# Design review: a minibinder for a bacterial restriction endonuclease

Target sequence: MSALRDRGIVRSSNNPVADYTETLVSRVLGLSLESQSQAGYDARGTDGTRYQIKGRRLTPHNKSTQLSALRNLALRPFDTLAAVVYATDLSVLYGALIPIEVVAELSRFSTHSNSHIFLFRRNVLEDSRVTDITAALSAP

Starting binder, 64 residues: DSLEREFNKLFRKVAKKFKGDPKVQRILKRVRREARRAFRKDDDGPSYEEVAILYRLLALLLAQ

The site centered on a helical stretch of the endonuclease bearing P16, V17, D19, Y20, E22, T23, L24 and R27. Around it lay the loop from L31 to S35, the strand residue R57 and the loop from T88 to L90. The binder faced it with its second and third helices.

All structures and binding outcomes here were predicted by computer, not measured. Each design was made from, and compared with, the best so far, called the incumbent.

## 1. L to T at position 60

The binder's L60, on helix 3, rested against target Y20, T23, L24 and R27. With T, affinity was estimated to be far lower than the incumbent's. No reliable pose emerged. The smaller, more polar threonine probably covered this largely nonpolar patch poorly.

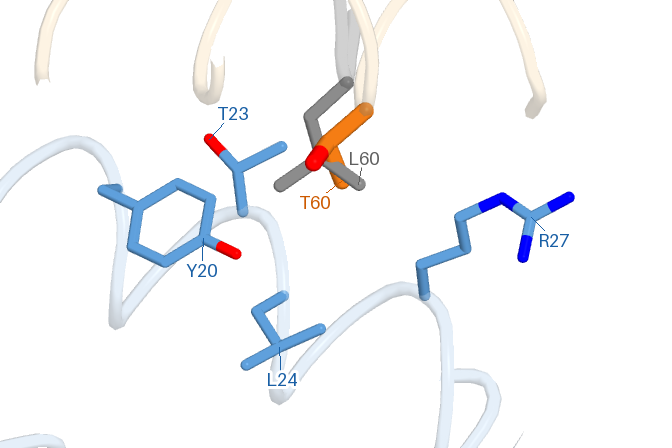
L to T at position 60 near target Y20, T23, L24 and R27, with the old side chain gray, the new one orange and target residues blue. Throughout, dashed lines are the polar contacts of just the one model drawn; some don't hold up in repeat predictions, and the text doesn't count them.

## 2. E to W at position 49, L to I at position 57

Binder E49 formed a salt bridge with target R57, while binder L57 lay against target D19 and Y20. The pair was predicted to be unfavorable, and its placement was uncertain. Tryptophan cannot keep the salt bridge and isoleucine changes the packing shape, but this design could not separate their effects.

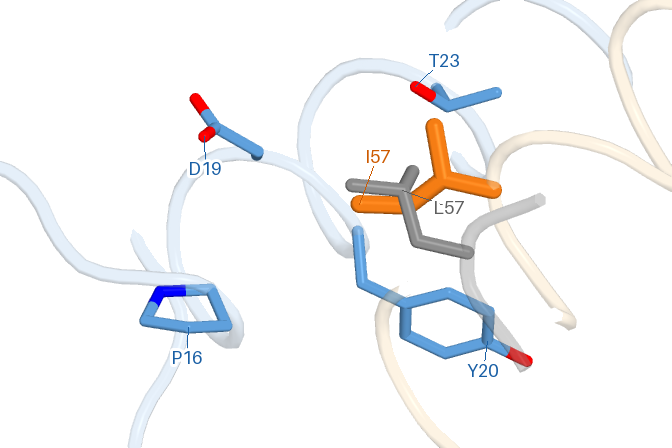
L to I at position 57, with target P16, D19, Y20 and T23.

## 3. L to K at position 57

This mutation replaced the leucine touching target D19 and Y20. All told, the variant was expected to bind far more weakly, and it had no dependable pose. Lysine might have paired with D19, but burying a charge where leucine had packed likely cost more.

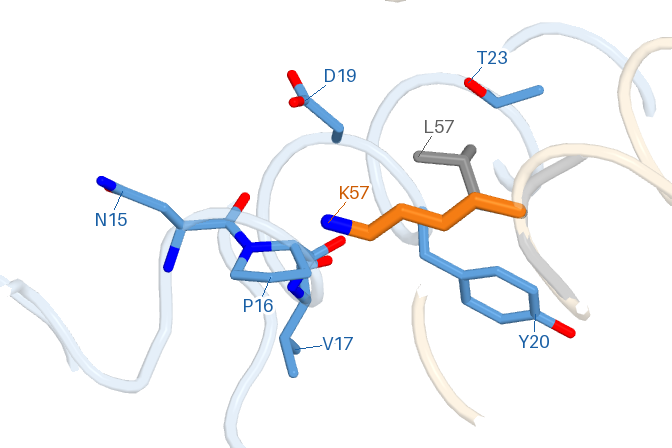
L to K at position 57, laid onto the incumbent's pose, with target N15, P16, V17, D19, Y20 and T23.

## 4. L to V at position 57

Here a shorter nonpolar residue replaced the leucine against target D19 and Y20. Estimated affinity fell below the incumbent's. The binder could not be placed with confidence; valine may have lacked the reach or shape needed.

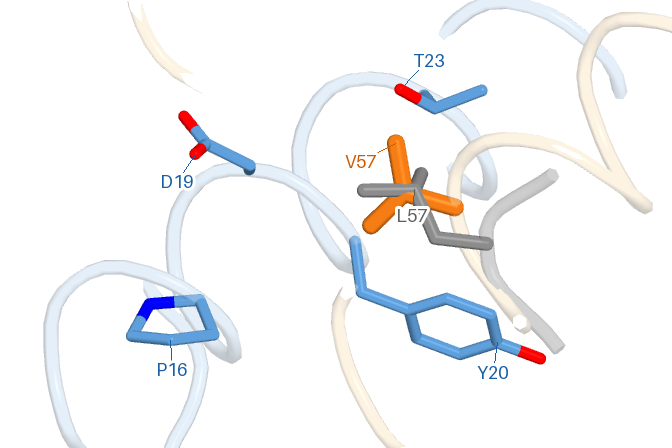
L to V at position 57, with target P16, D19, Y20 and T23.

## 5. K to E at position 23

Binder K23, on helix 2, hydrogen-bonded to the backbone of target L33 and lay along L33, E34 and S35. The charge reversal was predicted to be highly unfavorable. No trustworthy pose resulted. In this background, glutamate may have come too close to the target's acidic E34.

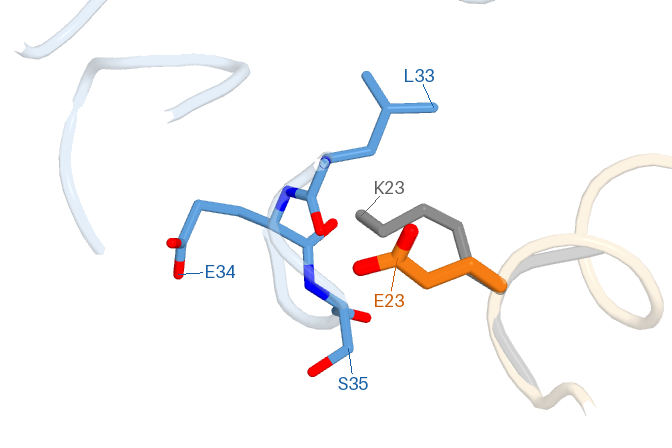
K to E at position 23, laid onto the incumbent's pose, with target L33, E34 and S35.

## 6. R to Q at position 56

Binder R56 hydrogen-bonded to the backbone of target D89 and leaned on L90. The variant was expected to bind more weakly, and its pose was unresolved. Shorter and uncharged, glutamine perhaps held this acidic loop less well.

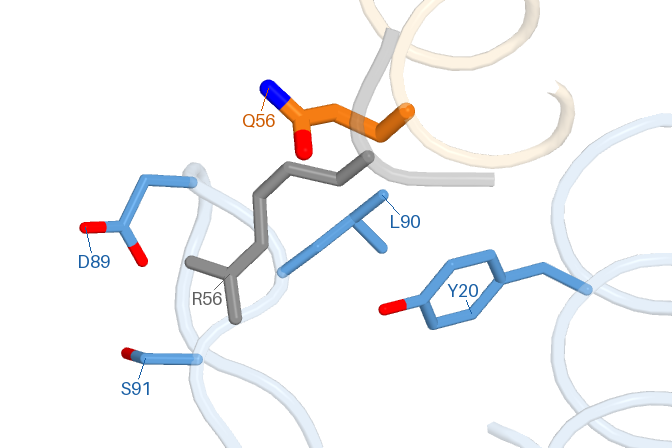
R to Q at position 56, with target Y20, D89, L90 and S91.

## 7. L to I at position 57

This mutation from design 2 now came alone, again replacing the leucine on target D19 and Y20. Affinity was estimated to be lower than the incumbent's, with no settled pose. Isoleucine matches leucine in size, so shape was the likely problem: like valine, it branches next to the backbone, which also suits a helix less well.

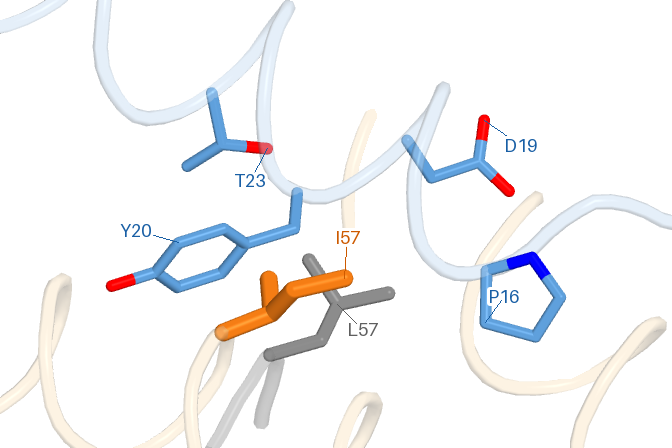
L to I at position 57, with target P16, D19, Y20 and T23.

## 8. E to N at position 50, A to M at position 52

Neither E50 nor A52, both on binder helix 3, had a steady contact with the target. Together the mutations were predicted to be highly favorable, and this design became the incumbent.

M52 reached target D89, and N50 grazed P16. Elsewhere, binder I53 gained contact with target V17, R56 with Y20 and Q64 with R27, while binder I27 left D19. Added packing and the removal of a negative charge may have seated helix 3 better, though neither mutation could be credited alone.

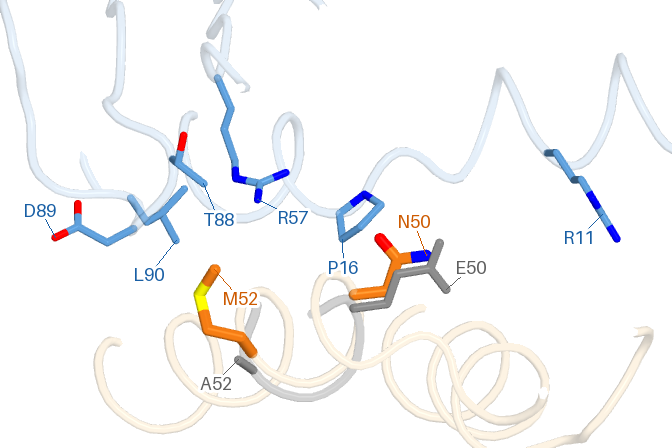
E to N at position 50 and A to M at position 52, with target R11, P16, R57, T88, D89 and L90.

## 9. M to F at position 52

Binder M52 touched target D89. On balance, the variant was expected to bind about as well as the incumbent, which stayed. F52 contacted both D89 and L90, and binder R56 gained a hydrogen bond to target Y20, but binder R26 lost S35. The position seemed to accept either bulky nonpolar residue.

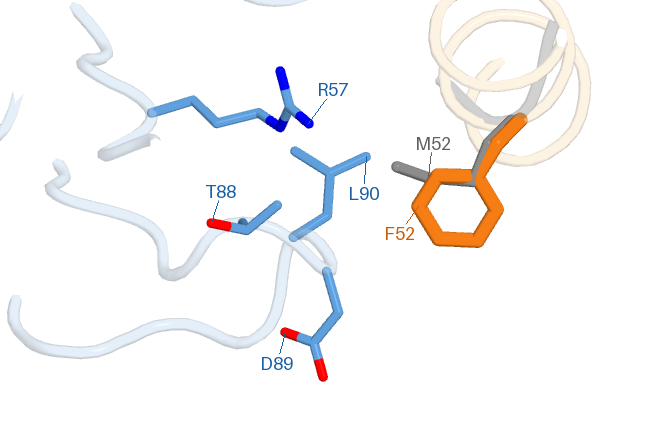
M to F at position 52, with target R57, T88, D89 and L90.

## 10. R to F at position 33

Binder R33, on helix 2, made no lasting target contact. Estimated affinity stayed close to the incumbent's, and the mutation was not kept. Phenylalanine found no steady partner either, suggesting that the position lay outside the working interface.

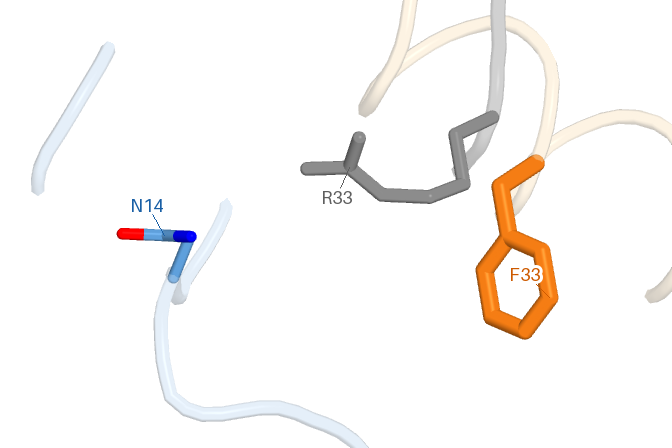
R to F at position 33, with target N14.

## 11. R to K at position 56, L to I at position 60

Binder R56 touched target Y20 and L90 and hydrogen-bonded to the D89 backbone. Binder L60 covered target Y20, T23, L24 and R27, with its backbone hydrogen-bonded to R27. The pair had little predicted effect and was not kept.

Both new residues preserved the packing but dropped the hydrogen bonds. Binder I27 gained target L33, and binder E34 approached P16 and the like-charged D19. Binder M52 lost target D89, and I53 lost R57. Keeping a long cation at 56 and nonpolar bulk at 60 apparently sufficed, though compensation was possible.

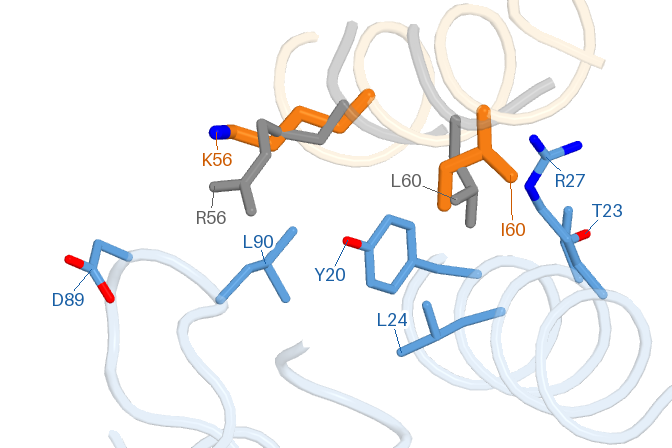
R to K at position 56 and L to I at position 60, with target Y20, T23, L24, R27, D89 and L90.

## 12. I to Y at position 53

Binder I53 sat against target P16, V17 and R57. Overall, the variant was expected to bind far more weakly. It yielded no reliable pose, and the tyrosine ring was probably too large for this space.

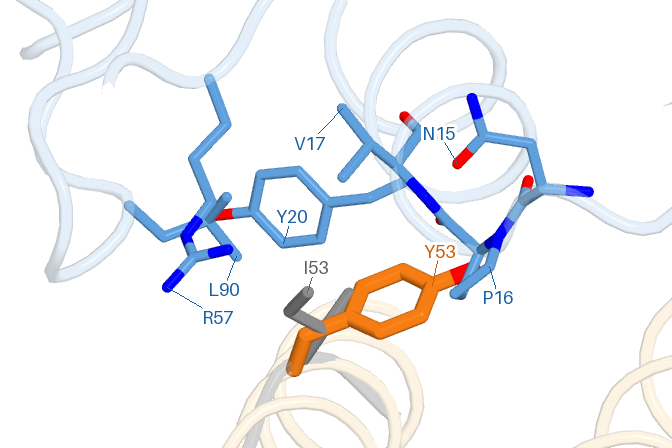
I to Y at position 53, laid onto the incumbent's pose, with target N15, P16, V17, Y20, R57 and L90.

## 13. L to K at position 57

The mutation from design 3 returned in the newer incumbent, where binder L57 touched target T23 as well as D19 and Y20. Estimated affinity was again far lower, and placement again uncertain. A charge seemed to suit this spot poorly in both backgrounds.

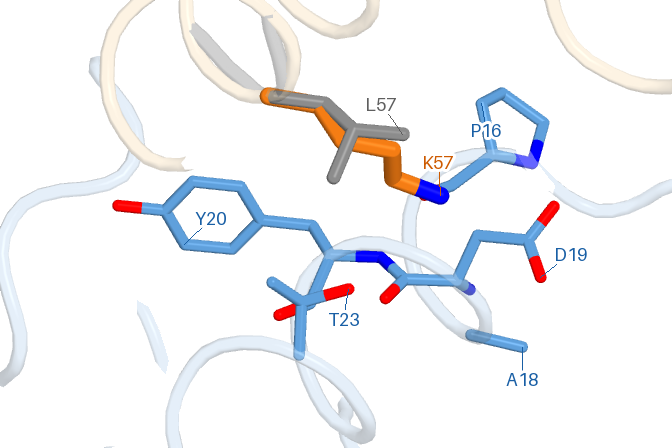
L to K at position 57, laid onto the incumbent's pose, with target P16, A18, D19, Y20 and T23.

## 14. L to M at position 61

Binder L61, near the end of helix 3, rested on target T23. The mutation was predicted to be unfavorable. M61 only brushed T23, although binder M52 gained target L90. Flexible methionine probably fitted less snugly than leucine.

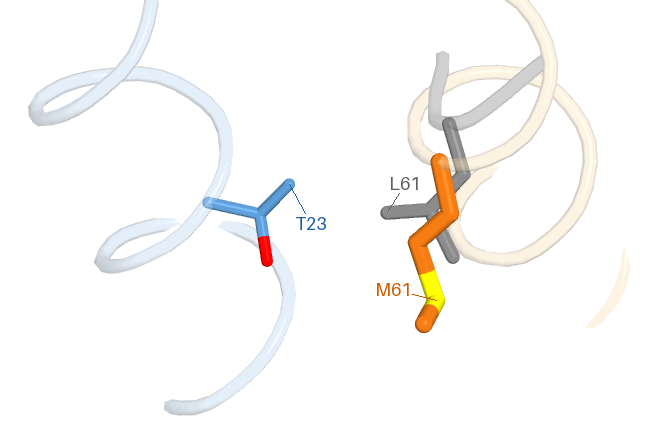
L to M at position 61, with target T23.

## 15. R to D at position 30, L to Q at position 60

Binder R30 formed a salt bridge with target D19, and L60 covered the patch from target Y20 to R27. All told, the variant was expected to bind far more weakly, with no dependable pose. Aspartate would repel D19, and glutamine would put a polar group on the nonpolar patch; either or both could have been responsible.

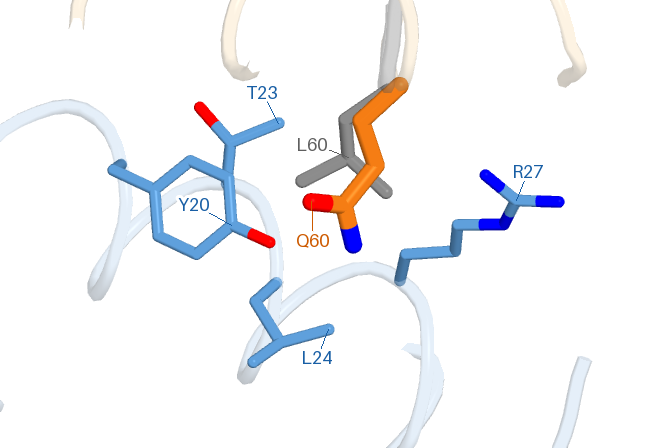
L to Q at position 60, laid onto the incumbent's pose, with target Y20, T23, L24 and R27.

## 16. K to E at position 23

The mutation from design 5 was repeated. In this incumbent, binder K23 still hydrogen-bonded to the target L33 backbone but no longer lay along the loop. Affinity was estimated to be higher, and the design became the incumbent.

E23 had a hydrogen bond to the same backbone and also packed against L33, as did binder I27. Binder R30 added a salt bridge to target E22. However, binder M52 lost target D89, and binder E34 neared the like-charged D19. Position 23 had perhaps moved clear of target E34, letting helix 2 settle differently and reversing the earlier outcome.

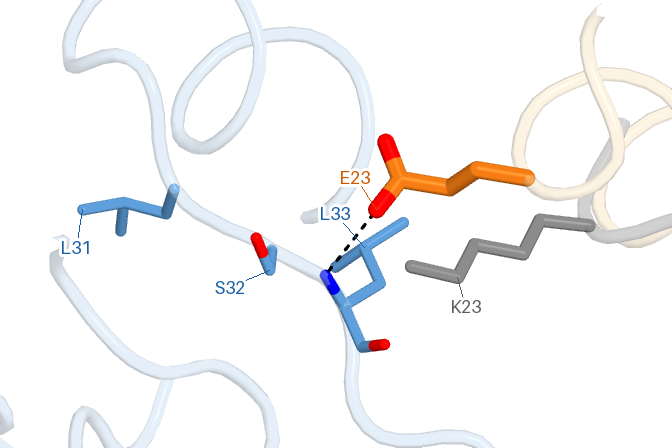
K to E at position 23, with target L31, S32 and L33.

## 17. E to L at position 34, R to K at position 37

Binder E34 sat near the similarly charged target D19, while R37 had no steady contact. The pair made little predicted difference and was not kept. L34 touched target N14 and P16, and K37 hydrogen-bonded to N14. These contacts did not explain the lack of gain.

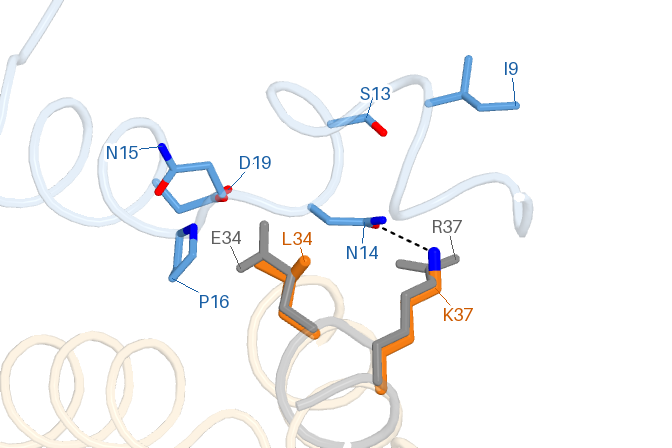
E to L at position 34 and R to K at position 37, with target I9, S13, N14, N15, P16 and D19.

## The final design

Design 16 was the best overall, carrying E to N at position 50, A to M at position 52 and K to E at position 23. It had a confidently modelled interface and was predicted to bind far better than the start.

Final sequence: DSLEREFNKLFRKVAKKFKGDPEVQRILKRVRREARRAFRKDDDGPSYENVMILYRLLALLLAQ

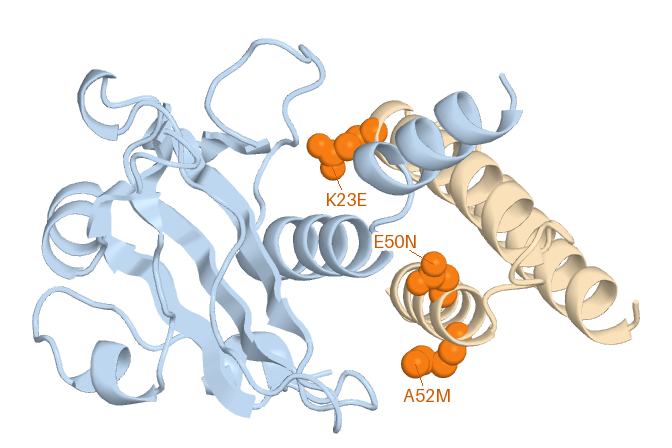
The final complex, with the target pale blue, the binder pale orange and side chains that differ from the start as orange spheres.

## What this target wants from a binder

The predictions favored a nonpolar face on binder helix 3: I53 against target P16, V17 and L90, L57 against D19, Y20 and T23, L60 against Y20, T23 and L24, and L61 against T23 and R27. They disfavored tyrosine at 53, lysine, valine or isoleucine at 57, threonine at 60 and methionine at 61. Isoleucine at 60 was tolerated alongside lysine at 56.

Around that core, they favored a long, positive side chain at binder position 56, beside the target's D89 loop, over glutamine. The final model also kept salt bridges from binder R30 to target D19 and E22, and from binder E49 to target R57, though neither residue was tested alone.

The largest predicted gain came from N50 together with M52, and phenylalanine served about equally at 52. Glutamate at 23 was favored only once that pair was present, so a mutation rejected in one background can merit retesting in another.